Engineer: The target is a cystatin domain-containing protein from Amniota, possibly just one domain of it, and the binder is a nanobody.

Target: RLAGGEACSSPSPALQTRGTAGEAQRIEQKENKVYTVFTAVEYKTQVVAGTNYFIKVDVGQGEHLHLRVFQPLPHKNEAPSLTAYQTGKTANDPLNYF

Starting binder: QVQLVESGGGLVQAGGSLRLSCAASGYTFSGYNFGWYRQAPGKERELVAGINDGGDSTYYADSVKGRFTISRDNAKNTVYLQMNSLKPEDTAVYYCAATGVLRIGTYYWGQGTQVTVSS

Here is the predicted structure of the unmutated complex.
Amino acid sequence: RLAGGEACSSPSPALQTRGTAGEAQRIEQKENKVYTVFTAVEYKTQVVAGTNYFIKVDVGQGEHLHLRVFQPLPHKNEAPSLTAYQTGKTANDPLNYF
Amino acid sequence: QVQLVESGGGLVQAGGSLRLSCAASGYTFSGYNFGWYRQAPGKERELVAGINDGGDSTYYADSVKGRFTISRDNAKNTVYLQMNSLKPEDTAVYYCAATGVLRIGTYYWGQGTQVTVSS
């Protein structure tokens, strides 16, 4: 793509750039697991007062997670946060709002 | 880096209409959510309307519902704000902003365009 922007082939760089392992680490602690694979493969967004990101993450061996990350409005000067997640998903489970 | 350029502001009488445009350049338009924000003197910048990357989710502040409509034209890399039934209280600098999953937590801003609604 030459529309004067960065090529967008994967959503995972934004999450990894934001905290390298922040969302993964939070879920690892709650699930008592270690994720050596944590690759965002699909996402949807919902515009509210802020932005909800719904992200399907491949965590290896066919297992997927669905994450909800909330990004506050910019003047709040607050970091995005993981507000919910769903485990036990597969690649074929559709990513829905939750 | 994304660049956003607003246009379409100006002076309009109360009850009138304006259409703001936000032209996006610098990278792929389709991966971004867009919002129109406004800031009156001495006030915080507030979200007026937003639209997601697919165009299927929109948001409007209560103060503008029924009067303003946000839309996007991906072929032209442009986001619009149609403002109808304008009131003096709508007077502000209007800013286009972009954010997206590639850089969650980051907002890219235009320079702003002045809208002045006279009574």

Numbering runs sequentially along each chain, with no antibody scheme. How does the binder sit?

Analyst: All structures and binding changes here are computed, not measured. The binder's CDR2 lies along the target's strand and loop from T45 to A49. Its CDR3 covers target Y43, Y53 and Q71, while framework residues Y37, L47 and W109 rest against target L73 and P74.

Engineer: Would T28S in CDR1 with G100L in CDR3 hurt binding?

Analyst: Yes, it's predicted to hurt. Neither position makes much contact before or after, but the binder loses hydrogen bonds from D53 to target T45 and from T99 to target Q71. The effect may be indirect, and either mutation could be responsible.

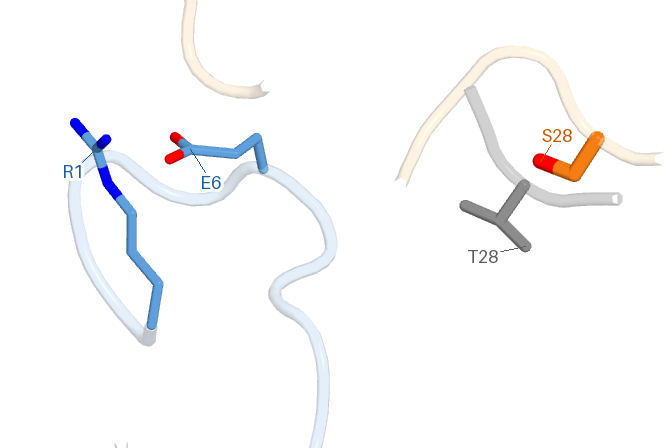
T28S near target R1 and E6, with the old side chain gray, the new one orange and target residues blue. Only one of the repeated predictions is pictured each time, with dashes for its possible hydrogen bonds; some don't hold up in repeat predictions, and the text doesn't count them.

Engineer: With S57E and T58S in CDR2, would it hold more firmly?

Analyst: No, far less firmly, the prediction says, and no reliable pose emerges. Binder S57 hydrogen-bonds to the backbone of target V47, which T58 only grazes. A long, charged glutamate may not fit the serine's place.

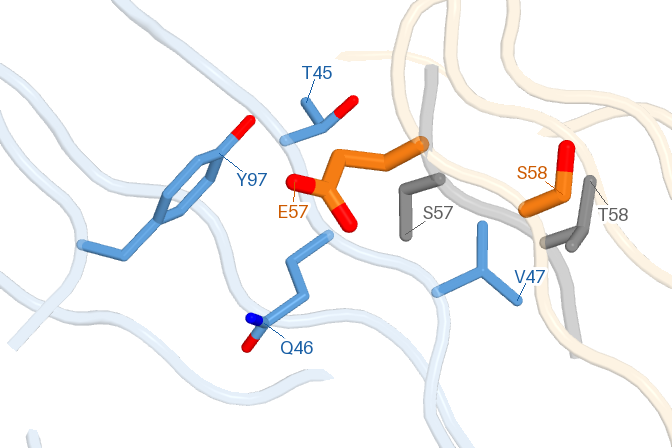
S57E and T58S with target T45, Q46, V47 and Y97.

Engineer: Are T99Y and I104L in CDR3 likely to make it stickier?

Analyst: No, it's expected to be much less sticky, with no dependable pose. Binder T99 bonds to target Q71, and I104 nestles against target L15, Y53 and P80. A bulky ring or a differently branched side chain could upset that fit.

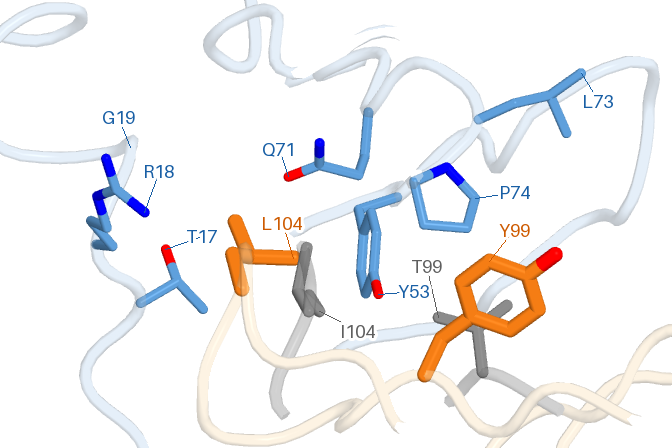
T99Y and I104L with target Y53, Q71, L73 and P74.

Engineer: How does G50L in CDR2 compare with the current lead?

Analyst: Its predicted affinity falls short. The binder's glycine only brushes target V47. Leucine might fill that space, but the pose is too uncertain to show what it does.

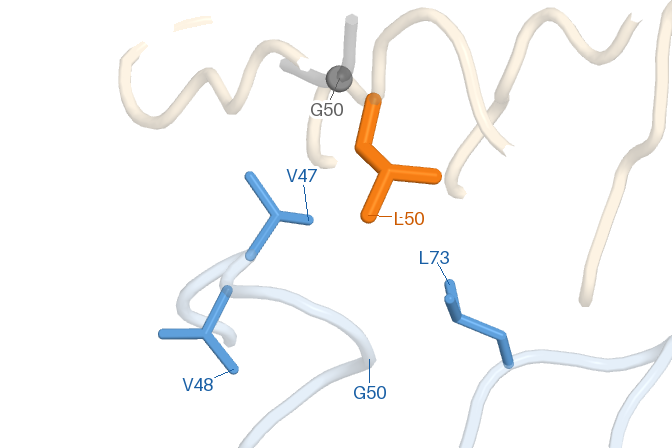
G50L with target V47, V48 and L73.

Engineer: Better, worse or tie for T28S with N52H in CDR2?

Analyst: Much worse in the prediction, with no trustworthy pose. Binder T28 is peripheral, whereas N52 lies against target T45 and bonds to its backbone. A histidine ring may disrupt that geometry, though this round doesn't isolate it.

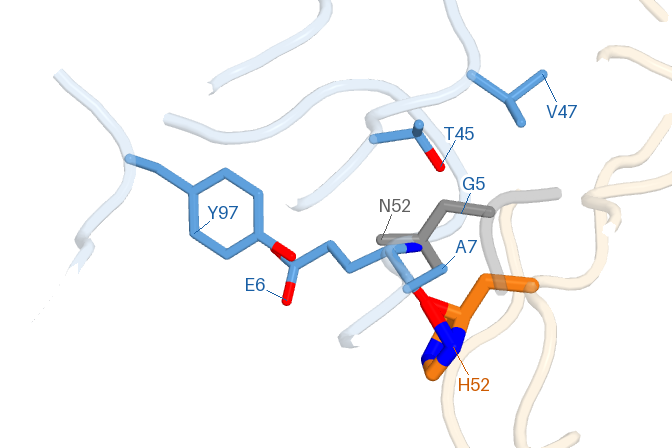
N52H with target T45, V47 and Y97.

Engineer: Would T58W in CDR2 with V101P in CDR3 weaken binding?

Analyst: Yes, it's predicted to. Tryptophan only skims target V47, as threonine does, and proline keeps valine's packing against target Y43 and Y53. The contacts don't explain the loss.

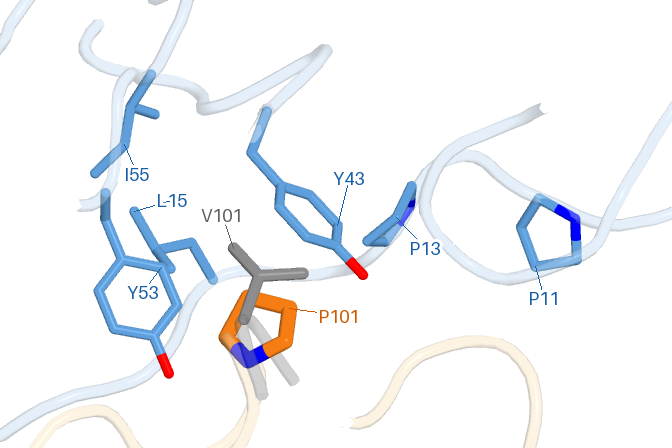
V101P with target L15, Y43 and Y53.

Engineer: Would T99E alone give a firmer hold?

Analyst: Yes, the modelled hold is firmer. Threonine's bond to target Q71 gives way to a glutamate that hydrogen-bonds to and lies against target T51 and Y53. Its reach and carboxylate seem well suited to those hydroxyl-bearing residues. Some other bonds go, including binder D53's to target T45, but T99E joins the current lead.

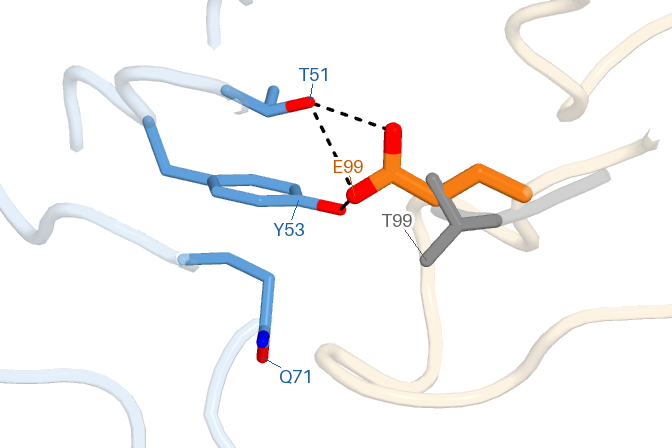
T99E with target T51, Y53 and Q71.

Engineer: Is L102F in CDR3 likely to add stickiness?

Analyst: No, predicted binding is about unchanged. Leucine leans on target Y43, while phenylalanine rests on target P13 and makes a backbone bond with A14. It looks like an even trade, and leucine stays.

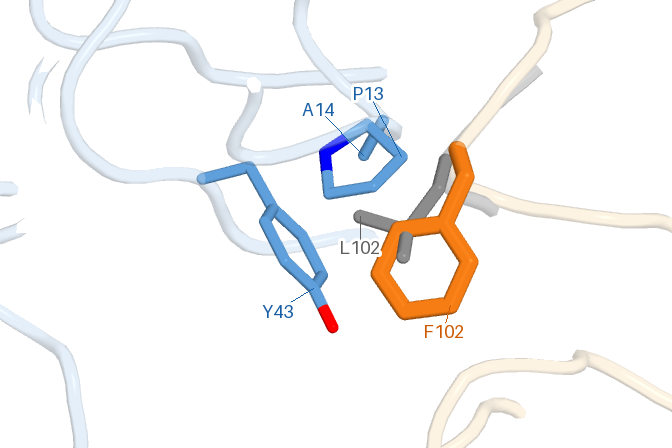
L102F with target P13, A14 and Y43.

Engineer: How does G50L with Y59F, both in CDR2, compare?

Analyst: It's predicted to outperform the current lead, and both mutations carry forward. Binder L50 now packs against target V47, and F59 covers target V47, V48 and A49 just as tyrosine does. Nonpolar side chains plausibly suit this greasy patch. Since G50L alone fares worse in the starting design, its value may depend on E99 or F59.

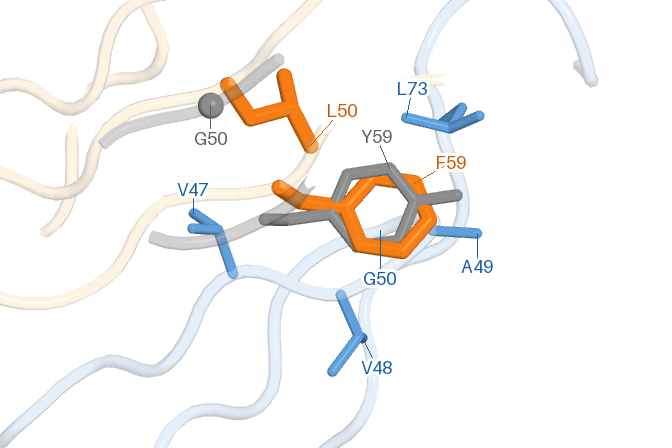
G50L and Y59F with target V47, V48 and A49.

Engineer: Better, worse or tie for Y107E in CDR3?

Analyst: Far worse, as computed. Tyrosine spans target Q71 and P74, but glutamate keeps only P74. Binder E99 also loses its hold on target Y53. The broad ring probably supports the surrounding interface in a way a flexible, charged side chain cannot.

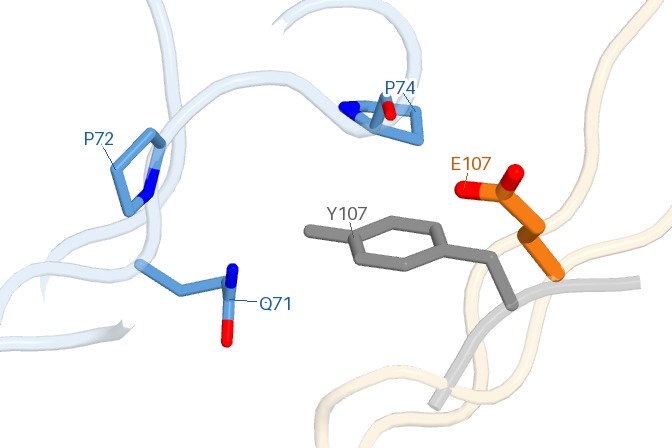
Y107E with target Q71, P72 and P74.

Engineer: Would S57V with Y107Q hurt?

Analyst: Yes, it's predicted to hurt badly, leaving no credible pose. Valine lacks the hydroxyl of binder S57, which bonds to target V47's backbone, and glutamine lacks the ring that covers target Q71 and P74. Either loss could matter.

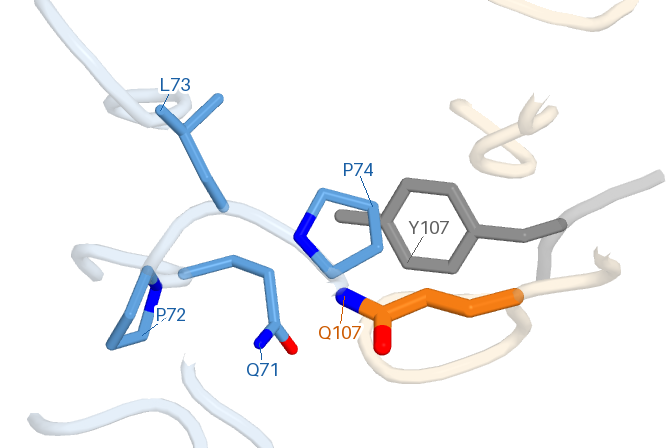
Y107Q with target Q71, P72 and P74.

Engineer: Would N33F in CDR1 with V101T grip more firmly?

Analyst: No, the predicted grip is far weaker and the pose unresolved. Phenylalanine can't make binder N33's hydrogen bond to target T45, and threonine puts a polar group where V101 meets target Y43, T45 and Y53. Their effects can't be separated.

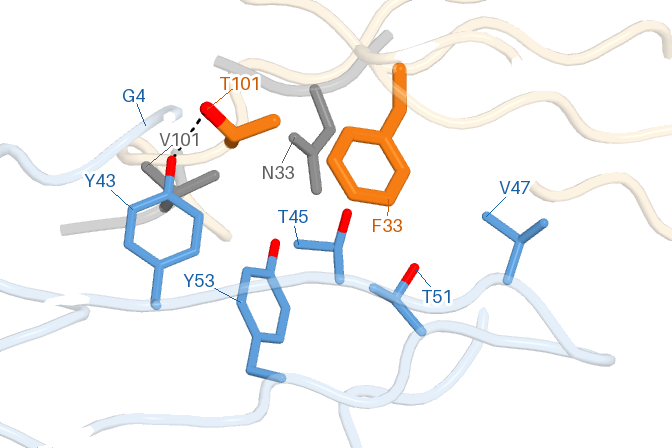
N33F and V101T with target Y43, T45 and Y53.

Engineer: Is E99L likely to make it stickier?

Analyst: No, the prediction is far less sticky. Leucine can't reproduce the hydrogen bonds to target T51 and Y53, and it touches target P74 instead. The binder shifts, and its Y37 comes off target P74 and H75. This suggests the glutamate helps fix the binder's orientation.

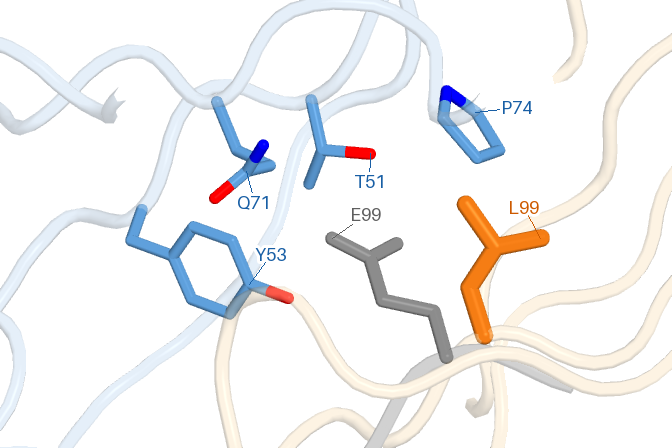
E99L with target T51, Y53 and P74.

Engineer: How does V101M with I104H compare with the current lead?

Analyst: It falls short in predicted affinity. Methionine keeps target Y43 and reaches L15, but leaves T45 and Y53. Histidine gives up isoleucine's packing on target T17, Y53, Q71 and P80, barely reaching R18. The pose moves and binder E99 loses target Y53, so the compact, nonpolar pair seems to fit better.

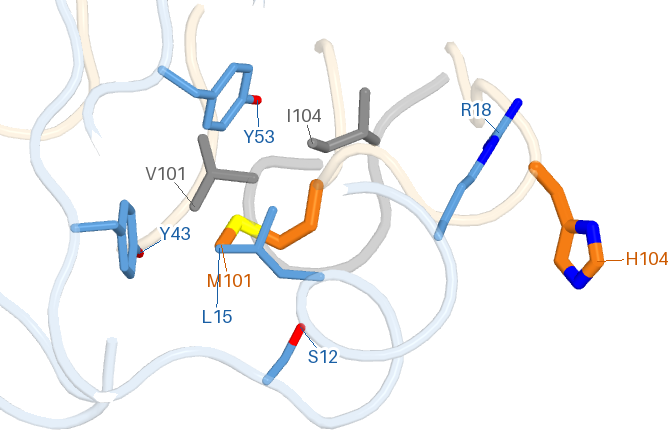
V101M and I104H with target L15, R18, Y43 and Y53, the old binder laid onto the new pose.

Engineer: Better, worse or tie for E99Q with R103T in CDR3?

Analyst: Much worse, by the prediction. Glutamine still bonds to target T51 and Y53 but no longer packs against them, and binder position 103 stays at the fringe. The glutamate's charge or snug fit may matter, though R103T could contribute.

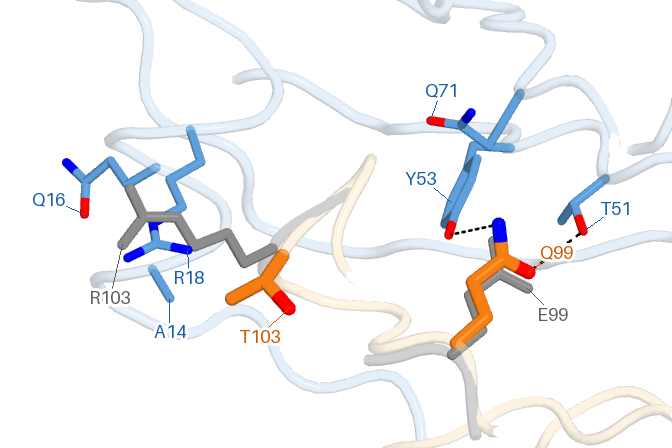
E99Q and R103T with target R18, T51 and Y53.

Engineer: Would G31R in CDR1 with G100N hurt?

Analyst: No, it's predicted to help, and both join the current lead. Glycine 31 of the binder grazes target Y43, and arginine finds no lasting partner. Asparagine, like the glycine it replaces, hardly reaches target Y53. However, binder N52 and D53 gain hydrogen bonds to target T45, so one or both mutations may act by settling the loops.

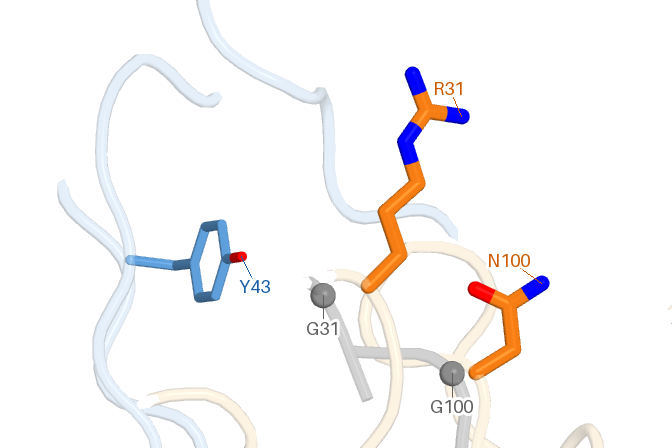
G31R and G100N with target Y43.

Engineer: Would D53F in CDR2 hold on more firmly?

Analyst: No, less firmly in the prediction. Aspartate hydrogen-bonds to target Y43 and T45, whereas phenylalanine only lies against them. The pose shifts and binder N52 loses a bond to T45. Packing apparently can't replace polar pairing with these hydroxyls.

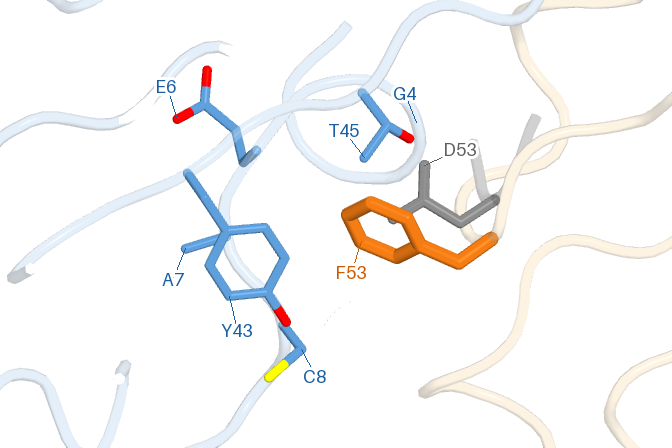
D53F with target Y43 and T45.

Engineer: Is S57R likely to be stickier?

Analyst: No, it's expected to be less sticky. Arginine stretches to target Y97 but gives up serine's bond to the V47 backbone, and binder N52 again loses a bond to target T45. A short hydrogen-bonding side chain seems a better match for this strand.

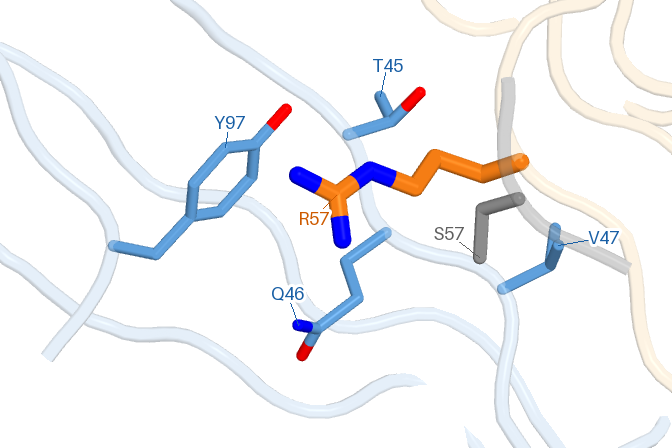
S57R with target T45, V47 and Y97.

Engineer: How does reverting with F59Y and E99T compare?

Analyst: It's predicted to fall far short. Tyrosine keeps the packing on target V47, V48 and A49, while threonine loses target T51 and scarcely reaches Y53. That points to binder position 99, consistent with the round testing T99E alone, though both mutations may contribute.

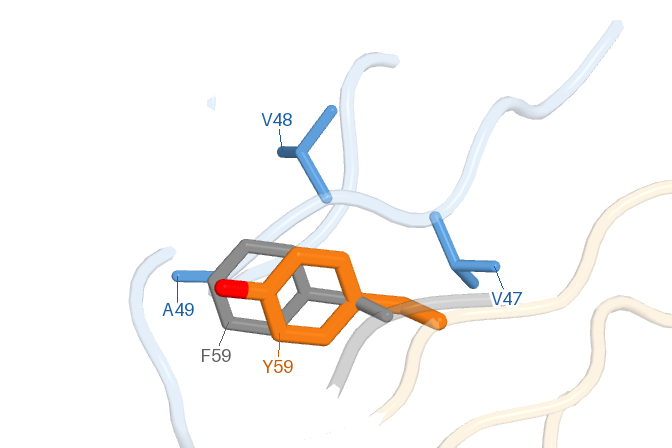
F59Y with target V47, V48 and A49.

Engineer: Which design is best overall?

Analyst: The one carrying G31R, G50L, Y59F, T99E and G100N. It's predicted to bind far better than the start, with a confidently modelled interface.

Final binder: QVQLVESGGGLVQAGGSLRLSCAASGYTFSRYNFGWYRQAPGKERELVALINDGGDSTFYADSVKGRFTISRDNAKNTVYLQMNSLKPEDTAVYYCAAENVLRIGTYYWGQGTQVTVSS

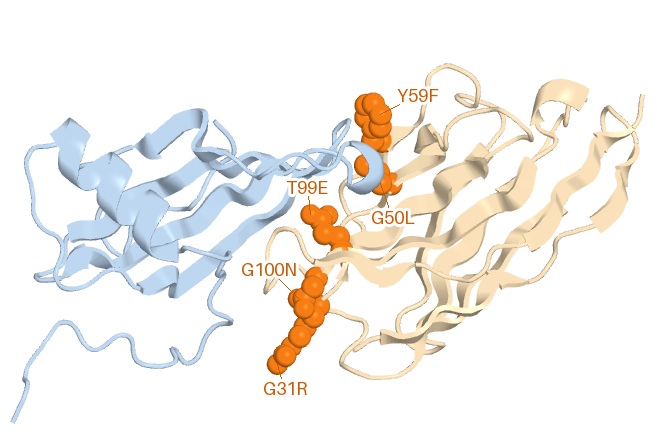
The whole final complex, with the target pale blue, the binder pale orange and side chains that differ from the start as orange spheres.

Engineer: So what does this target want from a binder?

Analyst: The predictions favor precise polar contacts surrounded by close packing. The clearest case is glutamate at binder position 99, reaching target T51 and Y53. In CDR2, they favor short polar side chains: N52 for target T45, D53 for target Y43 and T45, and S57 for the backbone of target V47.

Around these, the favored design sets binder L50 and F59 against the nonpolar patch at target V47, and compact V101 and I104 against target Y53 and its neighbors. Binder Y107 provides a ring over target Q71 and P74, with framework Y37, L47 and W109 covering target L73 to H75. Binder position 102 tolerates leucine or phenylalanine, and R31 with N100 is favored as a pair, probably indirectly.

The predictions argue against swapping those polar anchors for greasy or oversized side chains, shortening binder position 99, or replacing the ring at 107 with an acid. A new contact is a poor trade when it displaces the hydrogen bonds that appear to hold the binder in position.